# Substitutions in a minibinder against a Nocardiaceae protein

The target is the alanine, arginine and proline rich protein from Nocardiaceae.

Target sequence: MAEPRVGTTRRSPHDGRSPRRTLPRPNAENAAPPELRRFTEHSLRLTLEVLDGRRPPAHLRPLLTKSVHDLVPALVRSAPAGRRLGGAILTRIHIRVVHVDAAEVFGTYNRGGRVFALAARIERGKGAHPAGWAITSLQIA

Starting binder: SPTKAYLRELMRLMAPAMKGKPEDQIRDFFNNLIKWAVPVVKARGEEVTELTEEEKEEFFQEFKELVAAQ

Computed backbone of the complex, before any changes:
């Protein structure tokens, strides 16, 4: 039975009466709200599926502003030359919250072992729903 | 400059993703990374500095060193 090892660099306090190990804390200053992280992962995965021709572009409509959605046909036409390497898999996302209603995203996706960059801006209240998130800027290979 | 500072931050964050990759892949990734840095700085309202081709090559060598240190 393989149990995932928790990779921690912290030394356990061993000589006390409380031998608990403490997991590393995330950097709270840049921690994205969980709902923002979920939206970001979901919207970028679906975008990559559209660029691969595995999903109709119309499915992105609720996730993008109109201006970004209008760019999708051009993005599909200029999809990376590595498209033949395989389907794109989102691998890394770094989210920098720059305002309560705005975040900058940088990340990577993988096609057949080759790594590509992407960047996005995500804002609350700019899409179809006043309380919802949308991609307001997208830079992808 | 704000553009250079942001570019170095991105290079540090993304270098682990390139561990063990051949140089042509590292360069292709770097070219995309640098292409995206300018719009982010511009969207923040910060002063935008265009990088010369020489500066881009210097940053690429720096990125390769970061990747090699992974």
């Amino acid at each position: 039975m393989a149990e995932p090892r928790v990779g921690t660099t912290r030394r356990s306090p061993h000589d006390g009466r409380s031998p608990r190990r403490t997991l590393p804390r995330p950097n709270a200053e840049n921690a994205a709200p969980p709902e923002l992280r979920r939206f970001t992962e979901h919207s970028l995965r679906l975008t990559l599926e559209v660029l691969d021709g595995r999903r109709p572009p119309a499915h992105l409509r609720p996730l993008l502003t109109k201006s970004v959605h209008d760019l999708v046909p051009a993005l599909v036409r200029s999809a990376p030359a590595g498209r033949r390497l395989g389907g794109a898999i989102l691998t890394r996302i770094h989210i920098r919250v720059v305002h309560v209603d705005a975040a900058e995203v940088f990340g990577t996706y993988n096609r057949g072992g080759r790594v590509f960059a992407l960047a996005a801006r995500i804002e609350r209240g700019k899409g179809a729903h006043p309380a919802g998130w949308a991609i307001t800027s997208l830079q992808i290979a | 400059s704000p553009t250079k500072a942001y570019l170095r931050e991105l290079m540090r964050l993304m270098a682990p993703a390139m561990k063990g990759k051949p140089e042509d892949q590292i360069r292709d990734f770097f070219n995309n990374l640098i292409k995206w840095a300018v719009p982010v700085v511009k969207a923040r309202g910060e002063e935008v500095t265009e990088l010369t081709e020489e500066e881009k090559e210097e940053f690429f060598q720096e990125f390769k060193e970061l990747v090699a240190a992974q």

All structures and outcomes described here are computed predictions, not laboratory measurements.

## A17->L

Binder A17, in the first helix, only grazes target R92, T108 and V115. What does the larger leucine do here?

Result: The mutant ranks worse, so the starting design remains the incumbent. L17 rests against target R92 and T108, and binder P39 meets target Q139. The added contact may come at the cost of crowding.

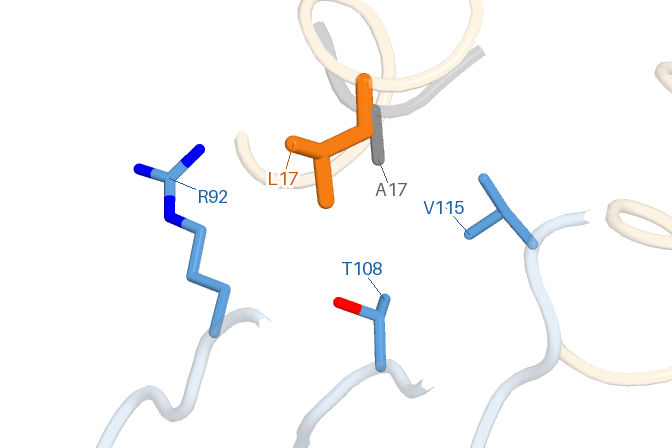
A17->L, with the old side chain in gray, the new one in orange, and target R92, T108 and V115 in blue. Throughout, dashed lines are the polar contacts of just the one model drawn; the text counts only contacts that most of the models share.

## W36->Q

Binder W36, in the second helix, spreads over target F106, A117 to A119 and Q139 to A141. How does polar glutamine compare?

Result: It ranks about the same, and W36 stays. Q36 reaches only F106 and Q139, while binder N32 and P39 pick up target A141 and Q139, respectively. These gains may offset the loss of the ring.

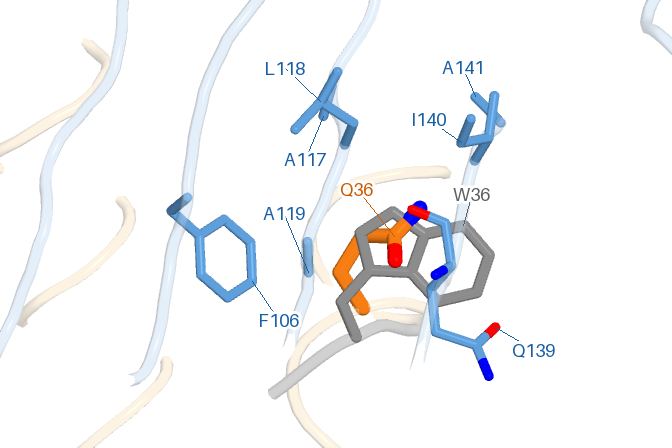
W36->Q beside target F106, A117 to A119 and Q139 to A141.

## M14->T

Binder M14 lies against target H94 and F106. What follows from a short, branched threonine in the first helix?

Result: Predicted binding hardly changes, and the incumbent keeps methionine. T14 holds F106 but loses H94, and binder P39 gains target Q139. Contact with H94 from this position appears dispensable.

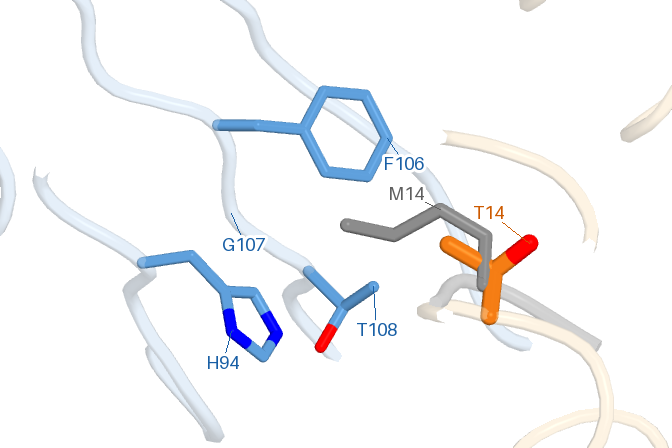
M14->T with target H94, F106, G107 and T108.

## Y6->L

Early in the first helix, binder Y6 makes only glancing contact with target F106. How does leucine fare in its place?

Result: The modelled interaction gets stronger, and this mutant becomes the incumbent. L6 also just brushes F106. Binder P39 gains target Q139, but it does so in the earlier mutants too, so the contacts leave the improvement unexplained. Leucine's preference for helices may contribute.

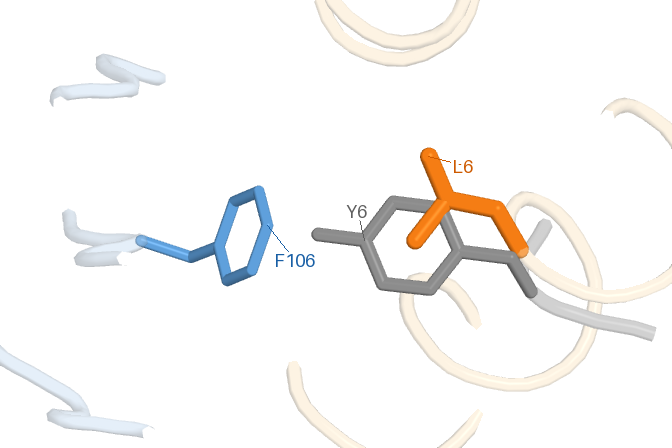
Y6->L near target F106.

## P39->G

Binder P39 sits within the second helix, against target Q139. What happens when rigid proline gives way to flexible glycine?

Result: The substitution is predicted to strengthen binding and is carried forward with L6. G39 has little contact with Q139, but binder L6 now settles against target F106, and binder W36 against target A119. Proline lacks the amide hydrogen that a helical hydrogen bond needs, so removing it may relieve a distortion and let the binder seat better.

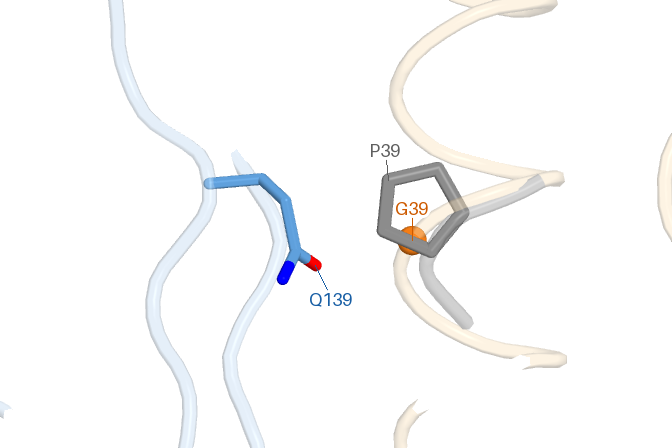
P39->G next to target Q139.

## N32->G

In the incumbent's second helix, N32 has no lasting contact with the target. Does replacing it with glycine matter?

Result: The mutant is less likely to bind, by the model, and is set aside. G32 forms no persistent contact either, so contacts offer no explanation. Glycine may loosen the helix here, with no proline removed to repay that cost.

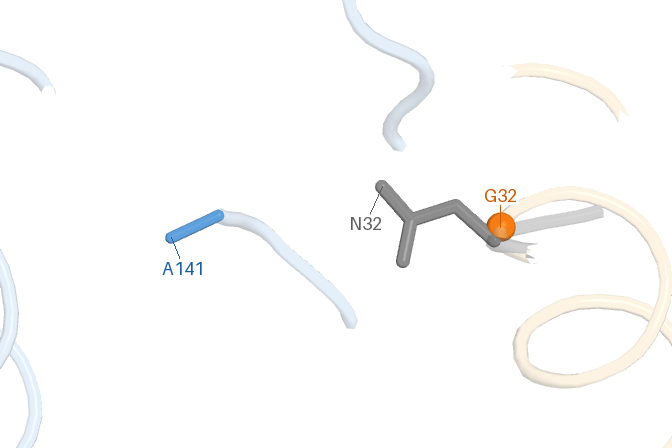
N32->G shown with target A141.

## A43->N

Late in the second helix, binder A43 skims target R121 and S137. What is the effect of asparagine, with its amide group?

Result: The ranking is essentially unchanged, so alanine remains. N43 forms a hydrogen bond to S137, which may be worth little more than the bonds to water it replaces.

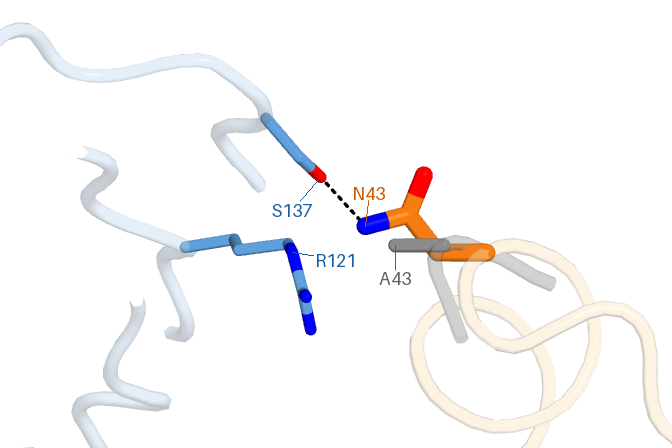
A43->N alongside target R121 and S137.

## F29->Y

Binder F29, in the second helix, covers target T108, V115, F116 and A117. What does adding a hydroxyl to its ring do?

Result: The modelled interaction gets far weaker, and F29 is retained. Y29 touches the same residues, while binder L6 loses target F106. Probably the hydroxyl is forced into a snug, largely nonpolar site without a good hydrogen-bond partner.

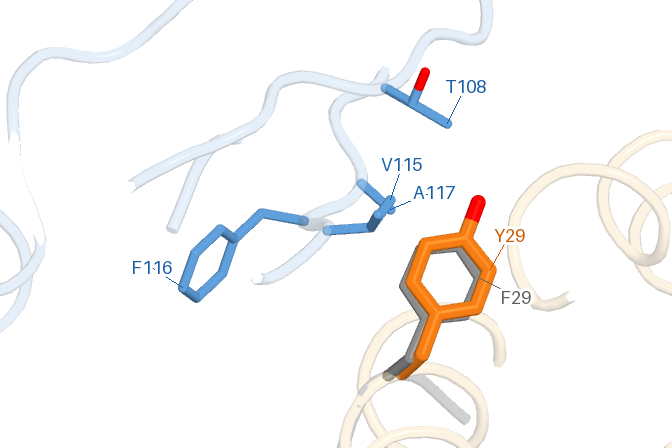
F29->Y among target T108, V115, F116 and A117.

## V40->M

From the second helix, binder V40 leans on target E104 and F106. How does the longer methionine perform?

Result: It is expected neither to help nor to hurt, and valine stays. M40 keeps both contacts and extends to target A120. The site seems to have spare room that offers little reward for filling.

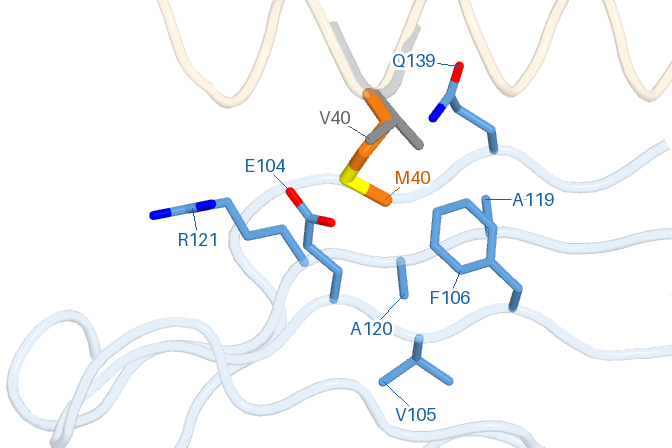
V40->M with target E104, F106, A120 and their neighbors.

## Q25->Y

Binder Q25, near the start of the second helix, lies along target R114. What changes with an aromatic tyrosine?

Result: This substitution is predicted to weaken binding and is dropped. Y25 keeps R114 and adds a hydrogen bond to the backbone of target V115. However, binder K21 loses its hydrogen bond to the backbone of target G113, and binder F29 and W36 lose target T108 and A119, respectively. The new bond may draw the binder away from a better overall fit.

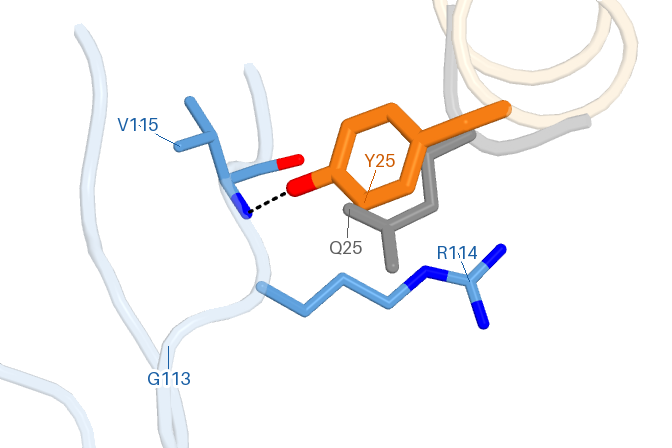
Q25->Y facing target G113, R114 and V115.

## L6->F

Binder L6 rests against target F106. How does phenylalanine, offering a ring to that ring, compare?

Result: The mutant ranks far worse, leaving leucine in place. F6 still contacts F106, so the contacts alone do not account for the drop. Since tyrosine also trails leucine, a bulky, flat ring probably fits this position poorly, with or without a hydroxyl.

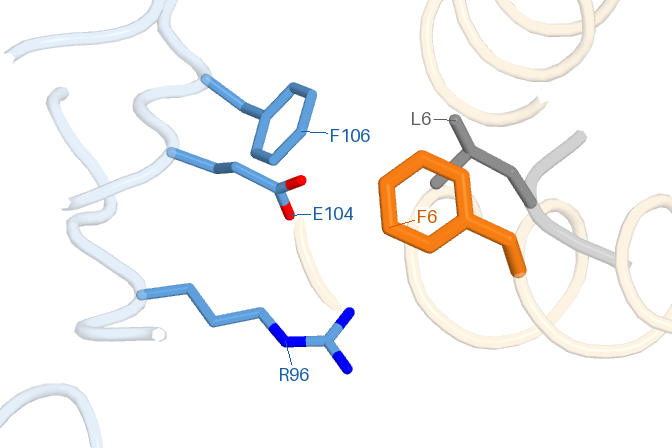
L6->F near target R96, E104 and F106.

## P16->W

Binder P16, in the first helix, is only just within reach of target R92. What comes of substituting tryptophan?

Result: The modelled interaction holds level, and the incumbent keeps proline. W16 lies against R92, and binder L13 gains target F106. Removing a helical proline is evidently no guarantee of improvement, even when it adds contact.

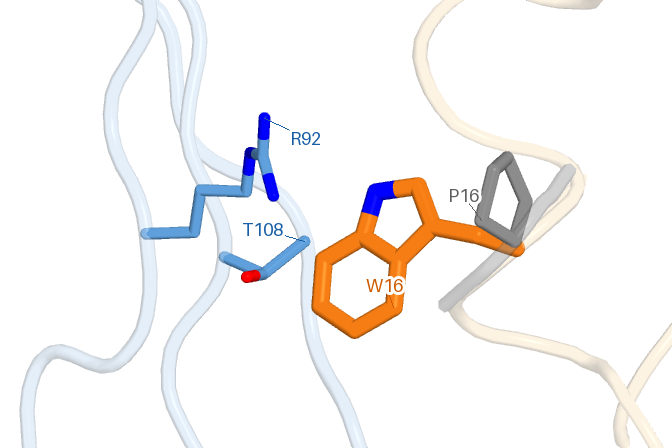
P16->W with target R92 and T108.

## W36->I

The incumbent's W36 contacts target A117 to A119 and Q139 to A141, and hydrogen-bonds to the A117 backbone. What does the smaller, nonpolar isoleucine do?

Result: The mutant is more likely to bind, by the model, and takes over as the incumbent. I36 keeps all those neighbors except A119, and binder N32 now supplies a hydrogen bond to the A117 backbone. Binder L13 gains target F106 and binder M14 gains target T108, while binder V40 loses F106. A compact hydrophobic side chain may let the helices settle while still covering a patch that glutamine, in the starting design, largely leaves bare.

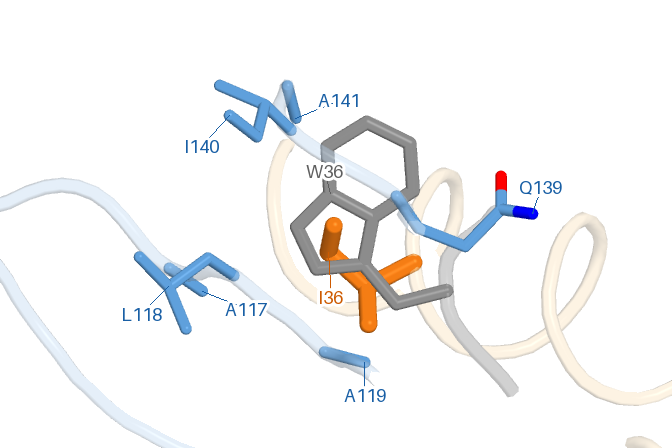
W36->I against target A117 to A119 and Q139 to A141.

## D28->E

Binder D28, in the second helix, forms a salt bridge with target R114. What happens when the same charge sits on a longer side chain?

Result: Predicted binding stays about where it was, and aspartate is kept. E28 preserves the salt bridge, though binder N32 loses its bond to the target A117 backbone. The flexible arginine can probably accommodate either length.

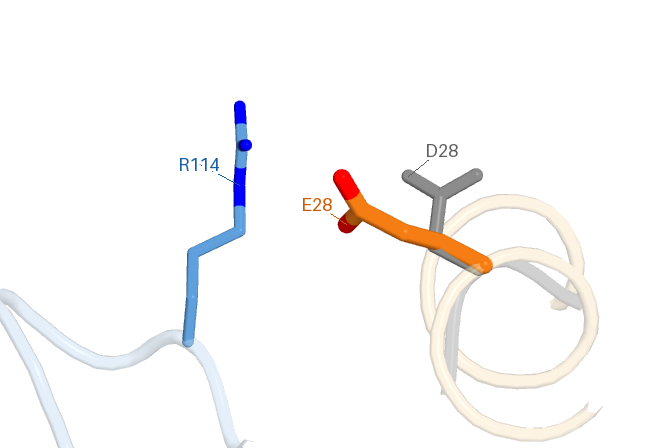
D28->E opposite target R114.

## Q25->W

Binder Q25 still runs alongside target R114. How does tryptophan fare at this position?

Result: The mutant ranks level with the incumbent, which keeps glutamine. W25 touches target G113 and R114, with no losses elsewhere. Tyrosine's setback is therefore unlikely to stem from bulk alone and may reflect its particular geometry, although the two are tested in different incumbents.

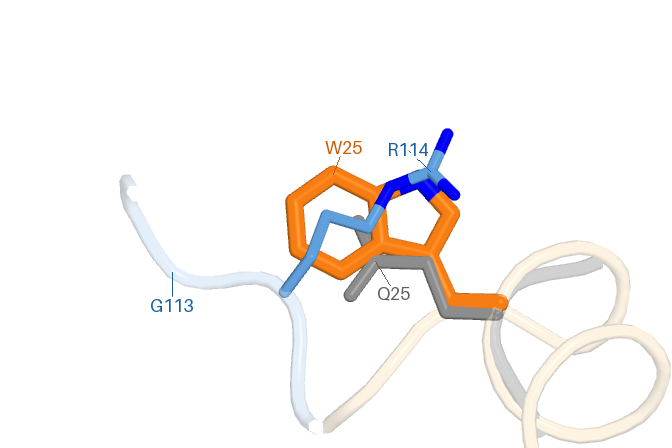
Q25->W beside target G113 and R114.

## L13->M

Binder L13, in the first helix, nestles against target H94 and F106. What does unbranched methionine change?

Result: There is no clear shift in rank, and leucine stays. M13 keeps both contacts, and binder M14 gains target H94. Either hydrophobic side chain seems able to cover these rings.

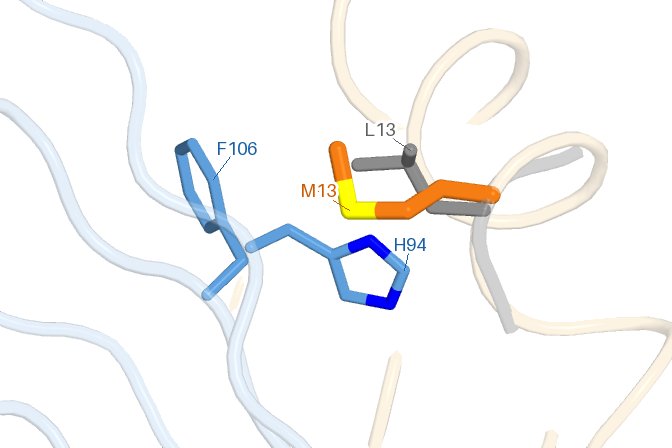
L13->M with target H94 and F106.

## Y6->L + P39->G + W36->I

The best design combines these substitutions and ranks far better than the start, with a confidently predicted interface.

Final binder: SPTKALLRELMRLMAPAMKGKPEDQIRDFFNNLIKIAVGVVKARGEEVTELTEEEKEEFFQEFKELVAAQ

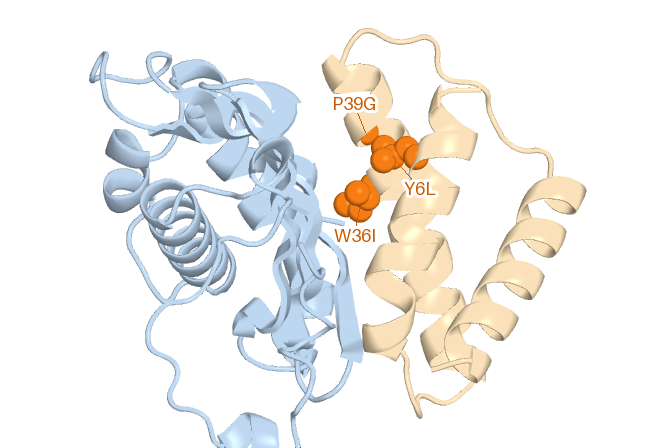
The final complex, with the target in pale blue, the binder in pale orange and the side chains that differ from the start as orange spheres.

## What does this target want from a binder?

The predictions favor closely fitting hydrophobic side chains laid across the target's strands. Binder L6, L10, L13 and M14 gather around target F106, with leucine preferred at 6 and some latitude at 13 and 14. Phenylalanine at binder position 29 covers target T108 and V115 to A117. Compact isoleucine at 36 suits target A117, L118 and Q139 to A141.

Polar contacts surround this core. Binder D28 and R44 form salt bridges with target R114 and E104, respectively, and either acidic residue serves at 28. Binder K21 hydrogen-bonds to the target backbone at G113, as binder N32 does at A117 and A141. Glycine is favored over proline at binder position 39, where its backbone bonds to target Q139 in the final model.

On the binder, the predictions most strongly disfavor tyrosine at 29 and phenylalanine at 6. They also count against tyrosine at 6 or 25, leucine at 17 and glycine at 32. Extra contacts from positions 16, 40 and 43 bring no predicted gain, suggesting that fit matters more here than added contact.